User: The target is large ribosomal subunit protein bL12 from Actinomycetes, and the binder is an antibody Fv.
Target: MHAEPRAWSSTGAAARARRNEELLHSIEEMSLIDLADFVRAFEARFDVVSAGAPTVVSASGESAPAIEQQDEFDVVLQDAGNQKLRVIREVRALTNLGLSEAKDLVDSTPRPLLSKVSRETAERAKSQLERAGASVEVR
Starting design: VH: EVKLEESGGGLVQPGGSMKLSCAASGFAFSEYFMDWVRQSPEKGLEWVAEIQDEFYDYAIHYAESVKGRFTVSRDDSKSSVYLQMNSLRAEDTGIYYCSGGAKKYWGQGTLVTVSA VL: QVVLTQSPGIMSASPGEKVTITCSASSSVLLMYWFQQKPGTSPKLWIYSTSNLASGVPARFRGSGSGTSYSLTISRMEAEDAATYYCQQIHNYPHTFGGGTKLEIK

Predicted starting complex, target first:
């Protein structure tokens, strides 16, 4: 993935190796949109498609969706609300817990409900529980 | 300590009937869904039926292949689940397991052979 | 109904190798379950809710995925991991299992 004689400038090889280690820090300070734009431009310029995850080469913060800062999420039941029986039904549908286990979970909020799931899965579970009247956080 | 024990399997002719039982102990049986799952060399594991607990009014669901022929039931006072199988076919041959406790607990299985 | 297709159907792995077993669903499912079965024994719950190890499952196992694509990974194959692994979905009726992946040690 090293730079070539295009009009684009690239960092030197030694500096690039060092910058790879600095990349994590820079990403923390920069927006996801900036990083995603850079990765898309990189892929277009070099006619490559990263297998699973793009890399970034700039000191500017960039985060492509493929190197998302977080790819595992927890679903936390923050409060069961006023319709505890409906929330218990949804908790059991999501977890297949026994009735007493689900009641204990719902009565002892805030409690983690799912762990290490994708954003898509976490948001679907959150929507399902919120329709029953619960307050839910995706972390 | 937790035990699920299936019984009632054996040899039966096509078109025949058979009733399986599953006796549970060591966990709060009445608070969980219970499932019947069968296994054959040809199809591997196949879900057969689910019966839910009283909180869900004992709702029942069946695999399409057994709907209308099989009836699942439970008796919480005996911690038991049953599978009445009617109009048996050769393709119903297999080992029948009961499962519960959020799929943590499985019996040893009982063999059902449907053959002329 | 949701068809679960496991790949590969059979595979071998040497001790210490990384193993990945996949489960592809014909339509999106919310969560995936995995079971381990050894010859002459009942299935054992191995991974529940996509990513959570059942009690007693070694930490070298990992479950992941979402939507239509799920996997079970063993970071370092051990001889005792040789078994057949099944995926199952339970959020759409009828519930369905994958066809199984037989994992052999070699």
């Amino acid at each position: 993935m090293h730079a070539e004689p295009r009009a684009w400038s690239s960092t030197g090889a030694a500096a690039r190796a060092r910058r790879n280690e600095e990349l994590l820090h820079s990403i923390e300070e920069m927006s996801l949109i900036d990083l995603a734009d850079f990765v898309r431009a990189f892929e277009a310029r070099f006619d490559v498609v990263s297998a699973g995850a793009p890399t970034v080469v700039s000191a500017s913060g960039e985060s492509a969706p493929a190197i998302e800062q977080q790819d595992e999420f927890d679903v936390v039941l923050q409060d069961a609300g006023n319709q505890k029986l409906r929330v218990i039904r949804e908790v059991r549908a999501l977890t297949n817990l026994g009735l007493s286990e689900a009641k204990d979970l719902v009565d002892s909020t805030p409690r983690p409900l799912l762990s290490k799931v994708s954003r898509e899965t976490a948001e679907r579970a959150k929507s399902q529980l919120e329709r029953a009247g619960a307050s839910v956080e995706v972390r | 300590e937790v035990k699920l024990e299936e019984s009632g399997g054996g040899l039966v002719q096509p078109g025949g009937s058979m009733k399986l039982s599953c006796a549970a102990s060591g966990f709060a049986f009445s608070e969980y869904f219970m499932d019947w799952v069968r296994q054959s060399p040809e199809k591997g594991l196949e879900w057969v039926a689910e019966i839910q607990d009283e909180f869900y009014d004992y709702a029942i669901h069946y695999a399409e292949s057994v709907k209308g022929r099989f009836t699942v039931s439970r008796d919480d006072s005996k911690s038991s689940v049953y599978l009445q199988m009617n109009s048996l076919r050769a393709e119903d041959t297999g080992i029948y397991y009961c499962s519960g406790g959020a799929k943590k607990y499985w019996g040893q299985g009982t063999l059902v052979t449907v053959s002329a | 109904q949701v068809v679960l297709t496991q790949s590969p159907g059979i595979m071998s792995a040497s001790p210490g190798e990384k193993v990945t077993i996949t489960c592809s669903a014909s339509s999106s499912v919310l969560l995936m379950y995995w079971f381990q079965q050894k010859p002459g024994t009942s299935p054992k719950l191995w991974i529940y809710s996509t990513s959570n190890l059942a009690s007693g499952v070694p930490a070298r196992f990992r479950g992941s995925g979402s939507g239509t694509s799920y996997s079970l990974t063993i970071s370092r194959m051990e001889a005792e991991d040789a078994a057949t692994y099944y995926c199952q979905q339970i959020h759409n009726y009828p519930h369905t299992f994958g066809g199984g992946t037989k994992l052999e040690i070699k």
Where is the site?

Reply: It spans the target helix carrying R89 and R92, the stretch from N96 to E101, a strand around S115, and the helix bearing T121 and R124. Every structure and effect here comes from computational prediction, not measurement. HC and LC mark the antibody's heavy and light chains, each numbered sequentially.

User: Quick sanity check on HC D53→Y with LC L31→I: gain, loss, or wash?

Reply: A large predicted loss. HC D53, in CDR-H2, forms a salt bridge with target R92 that neutral tyrosine cannot make, while LC L31 only grazes the target. The mutant has no reliable pose. The missing charge is a likely cause, though the two mutations aren't separated.

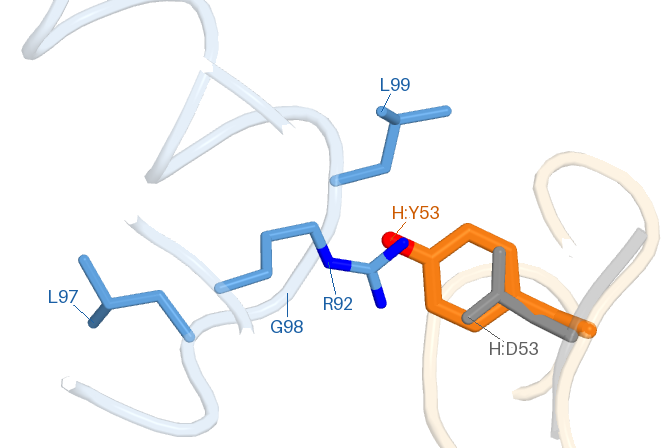
HC D53→Y beside target R92 and L99, with the old side chain gray, the new one orange and target residues blue. Dashes in these pictures mark polar contacts in a single prediction; only those that persist from model to model count as bonds in the text.

User: Does HC F55→Y with LC N52→L improve complementarity?

Reply: No, predicted binding worsens. HC F55 lies against target L85, I88, R89 and L99. In the mutant's different pose, tyrosine loses target R89 and reaches K103, while LC L52 meets target T121. The added hydroxyl may suit this largely hydrophobic patch poorly, but either mutation could be responsible.

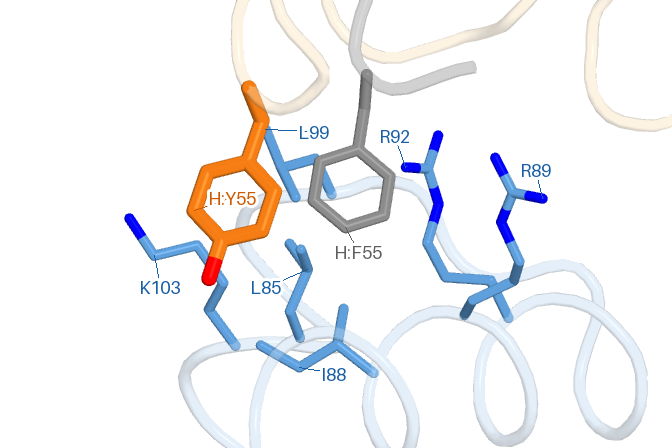
HC F55→Y among target L85, I88, R89, L99 and K103.

User: Will HC Y32→G with HC F55→Y let the binder engage more strongly?

Reply: No, far less strongly in the prediction, with no dependable placement. HC Y32, in CDR-H1, rests on target L97 and G98 and hydrogen-bonds to E101. Glycine has no side chain for either job, which may compound any cost of altering HC F55.

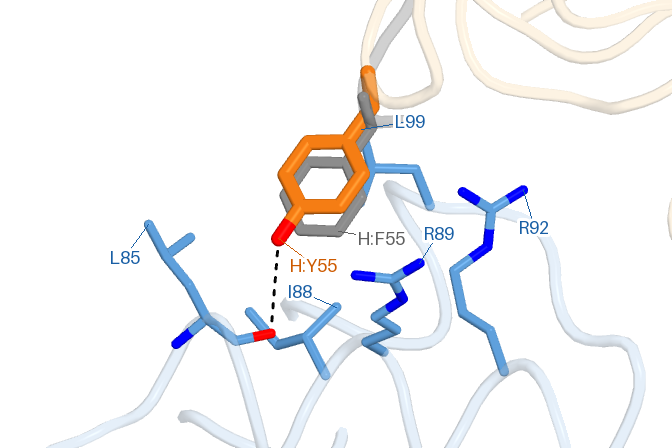
HC F55→Y near target L85, I88, R89 and L99.

User: Should I expect LC L30→V with LC Y33→I to leave binding intact, or change it?

Reply: Expect a change, much for the worse. In CDR-L1, L30 leans on target R124, and Y33 skims target L94 through N96. Smaller, beta-branched replacements may not reach as far, but the pose is too uncertain to tell.

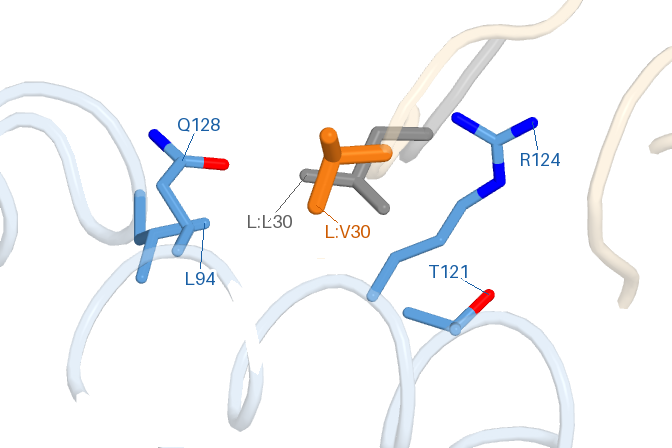
LC L30→V with target L94, T121, R124 and Q128.

User: HC Y32→H with HC F33→W: gain, loss, or wash?

Reply: A predicted gain, making this the current lead. Histidine keeps target G98 but gives up L97 and E101, and tryptophan, like phenylalanine, only brushes target R92 and N96. Elsewhere, HC Y56 gains packing on target R89 as HC F55 loses its backbone hydrogen bond there, and LC H91 bonds to the backbone of target L94. The benefit may therefore be indirect, and neither mutation can claim it alone.

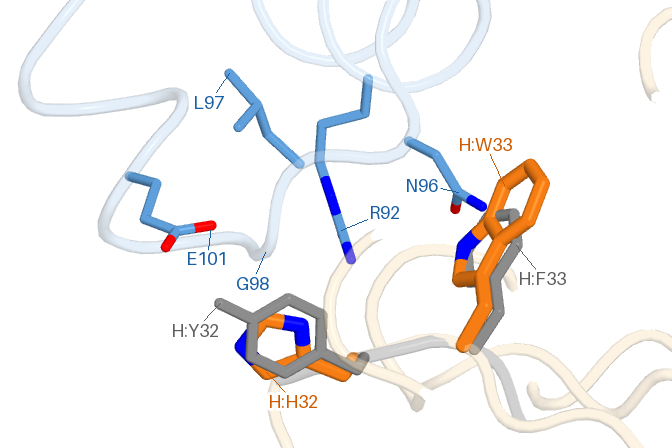
HC Y32→H and F33→W with target R92, N96, G98 and E101.

User: Does HC K104→M improve the fit?

Reply: No, computed binding worsens sharply, and no trustworthy pose emerges. In the current lead, this CDR-H3 lysine forms a salt bridge with target E101. Methionine has similar length but no charge, so that pairing probably matters in this background.

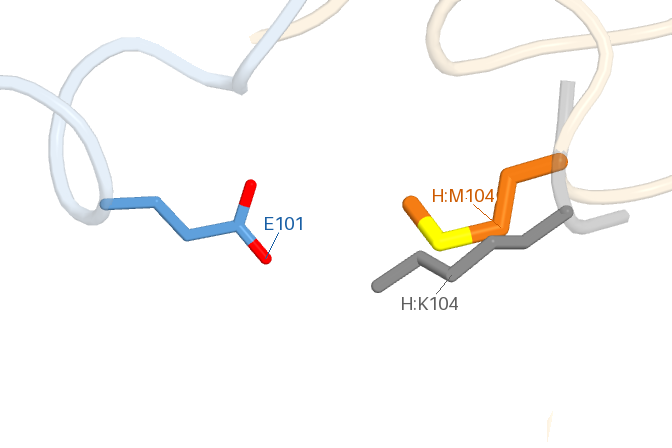
HC K104→M beside target E101.

User: Will HC D53→Y with HC Y56→E make the binder engage more strongly?

Reply: No, much less strongly, by prediction. HC D53 pairs with target R92, while HC Y56 lies against target R89 and R92 and hydrogen-bonds to the R89 backbone. The mutant can't be placed with confidence. Apparently a nearby glutamate doesn't make up for losing both the aspartate and the ring's contacts.

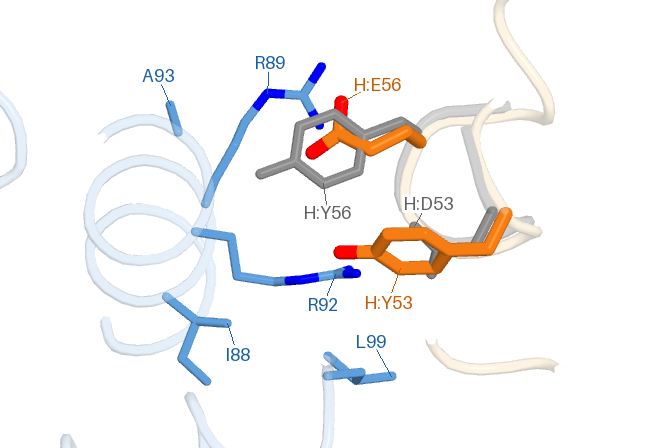
HC Y56→E and D53→Y around target R89, R92 and A93.

User: Should HC Q52→R leave binding intact, or change it?

Reply: It is predicted to change it for the better, and this becomes the current lead. Neither glutamine nor arginine holds a consistent target contact from this CDR-H2 position. However, HC W33 now settles against target R92 and N96, suggesting an indirect effect on the neighbouring loop.

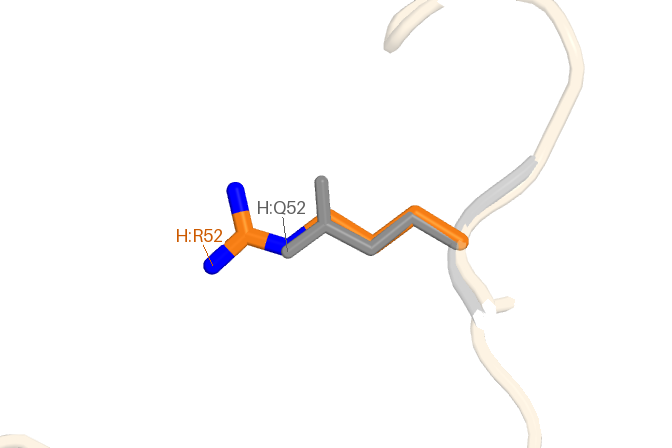
HC Q52→R, with no target residue close enough to draw.

User: Quick check on HC K104→M with LC H95→K: gain, loss, or wash?

Reply: A computed gain, and both mutations carry forward. By now HC K104 only grazes target E101, so there may be little salt bridge left to lose. Methionine brushes target N96, and LC position 95, in CDR-L3, has no lasting contact before or after. HC E31, W33 and F55 gain packing on target G98, A93 and L85, respectively, while HC W33 loses it on target R92 and N96, and HC A102 on N96. The changed background, the partner mutation or both could explain why methionine now fares differently.

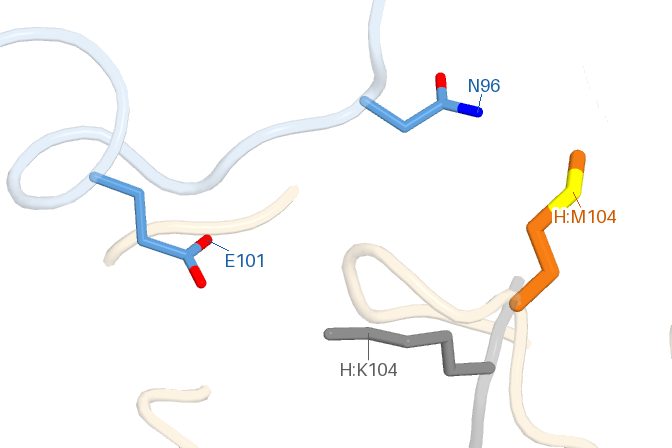
HC K104→M with target N96 and E101.

User: Does HC G101→M improve complementarity?

Reply: No, modelled binding worsens. This CDR-H3 glycine lightly touches target N96, whereas methionine finds no stable partner. The pose shifts, gaining some packing but losing HC E31 on target G98, HC W33 on target A93, and LC S28's hydrogen bond to target R124. The loop may need glycine's small size or flexibility.

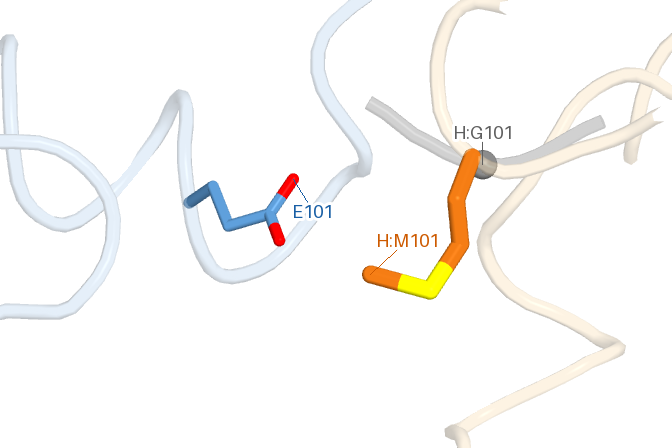
HC G101→M near target E101.

User: Will HC E31→I let the binder hold on more strongly?

Reply: No, less strongly in the prediction. Isoleucine preserves this CDR-H1 position's backbone hydrogen bonds to target R92 and L99, but its hydrocarbon side chain cannot reproduce glutamate's bonds to target S100 and its backbone. That probably explains the drop.

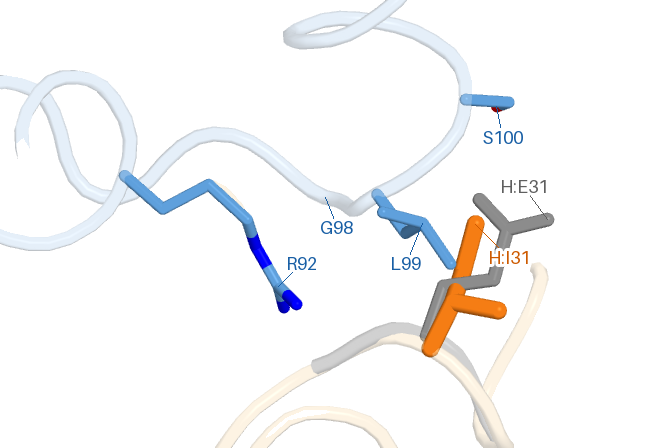
HC E31→I with target R92, G98, L99 and S100.

User: Should I expect HC D53→Q with LC I90→Y to preserve binding, or change it?

Reply: Expect a large change for the worse, with no credible pose. Glutamine is polar but lacks the charge for a salt bridge to target R92. LC I90 only skims target N96, though a bulky tyrosine in CDR-L3 could contribute too.

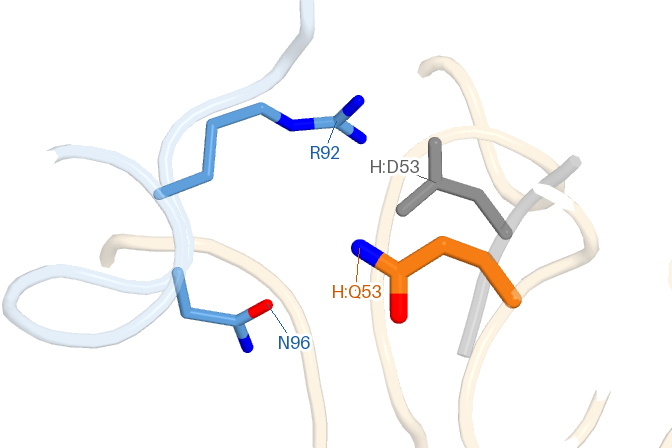
HC D53→Q beside target R92 and N96.

User: HC E31→Q: gain, loss, or wash?

Reply: A predicted wash, so the current lead stays. Glutamine keeps the hydrogen bonds to target S100 that isoleucine loses. Both mutants drop LC S51's bond to target S115, so that is unlikely to explain their difference. Hydrogen bonding seems to matter more here than charge.

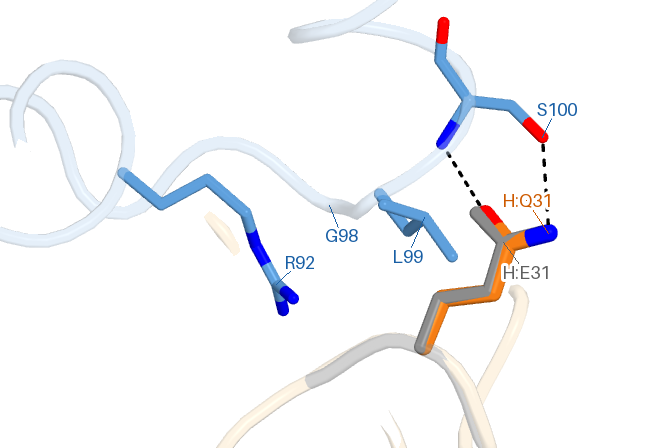
HC E31→Q with target R92, G98, L99 and S100.

User: Does HC G101→F with LC L31→S improve the fit?

Reply: No, predicted binding is far worse. Phenylalanine scarcely reaches target E101, and serine loses leucine's light contacts with target L94, L114, V117 and T121. The pose shifts, trading packing on target G98, A93 and L85 for N96 and L94. Bulk at HC position 101 again looks unwelcome, though serine may share the blame.

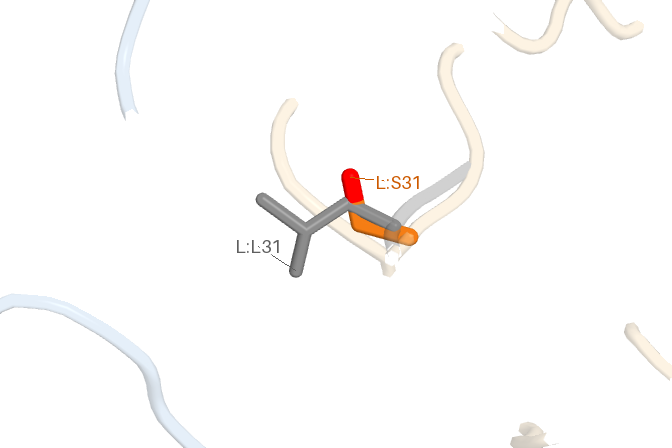
LC L31→S, with no target residue close enough to draw.

User: Will LC S49→T let the binder engage more strongly?

Reply: No, about as strongly, as modelled, so it isn't kept. Threonine's extra methyl turns a glancing CDR-L2 contact with target L114 into packing. The pose shifts, and LC N52 replaces LC S51 in hydrogen-bonding to target S115, with no evident net benefit.

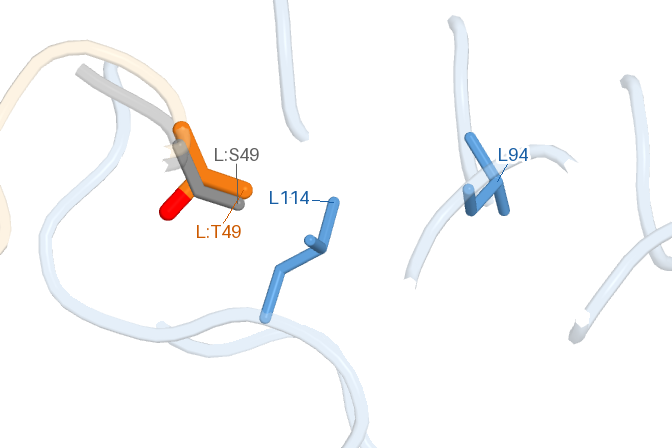
LC S49→T near target L94 and L114.

User: Should HC D53→N with HC F55→S leave binding intact, or change it?

Reply: The prediction is a steep change for the worse, leaving the pose unresolved. Asparagine keeps aspartate's shape but removes the charge facing target R92, while serine removes the ring covering target L85, I88, R89 and L99. Either could be costly.

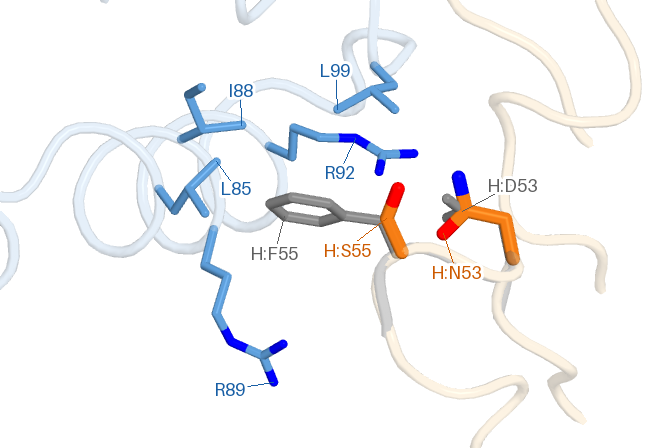
HC F55→S and D53→N with target L85, I88, R89, R92 and L99.

User: Which design comes out best overall?

Reply: The one carrying HC Y32→H, F33→W, Q52→R and K104→M, plus LC H95→K. It is predicted to bind far better than the start, with a confidently modelled interface.
Final design: VH: EVKLEESGGGLVQPGGSMKLSCAASGFAFSEHWMDWVRQSPEKGLEWVAEIRDEFYDYAIHYAESVKGRFTVSRDDSKSSVYLQMNSLRAEDTGIYYCSGGAKMYWGQGTLVTVSA VL: QVVLTQSPGIMSASPGEKVTITCSASSSVLLMYWFQQKPGTSPKLWIYSTSNLASGVPARFRGSGSGTSYSLTISRMEAEDAATYYCQQIHNYPKTFGGGTKLEIK

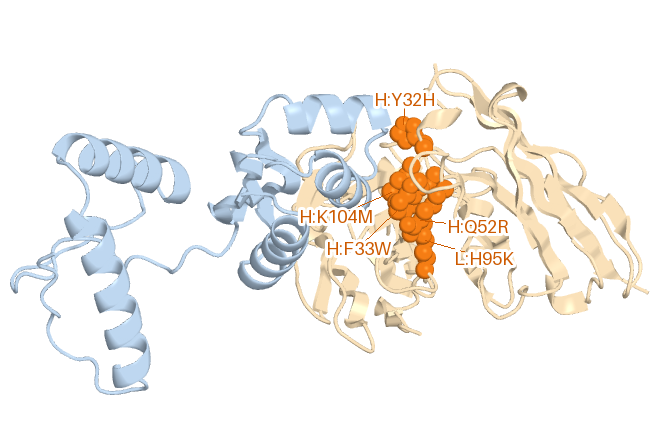
The final complex, with the target pale blue, the binder pale orange and side chains that differ from the start as orange spheres.

User: What does this target want from a binder?

Reply: The predictions favor an acidic HC D53 facing target R92, a hydrophobic ring at HC F55 over target L85, I88 and L99, and an aromatic HC Y56 against target R89 and R92, though that evidence comes from paired mutations. At HC position 31, they favor glutamate or glutamine, able to hydrogen-bond with target S100.

On the light chain, S28, V29 and L30 hold target R124, S51 and N52 bond to the backbone of the target strand around S115, and framework R62 pairs with target E72. Most of these go untested.

Avoid neutralizing HC D53, making HC E31 nonpolar, adding bulk at HC G101, or stripping the contacting side chains of CDR-H1 and CDR-L1. The predicted gains come from around these anchors, where a mutation's effect can depend on what accompanies it.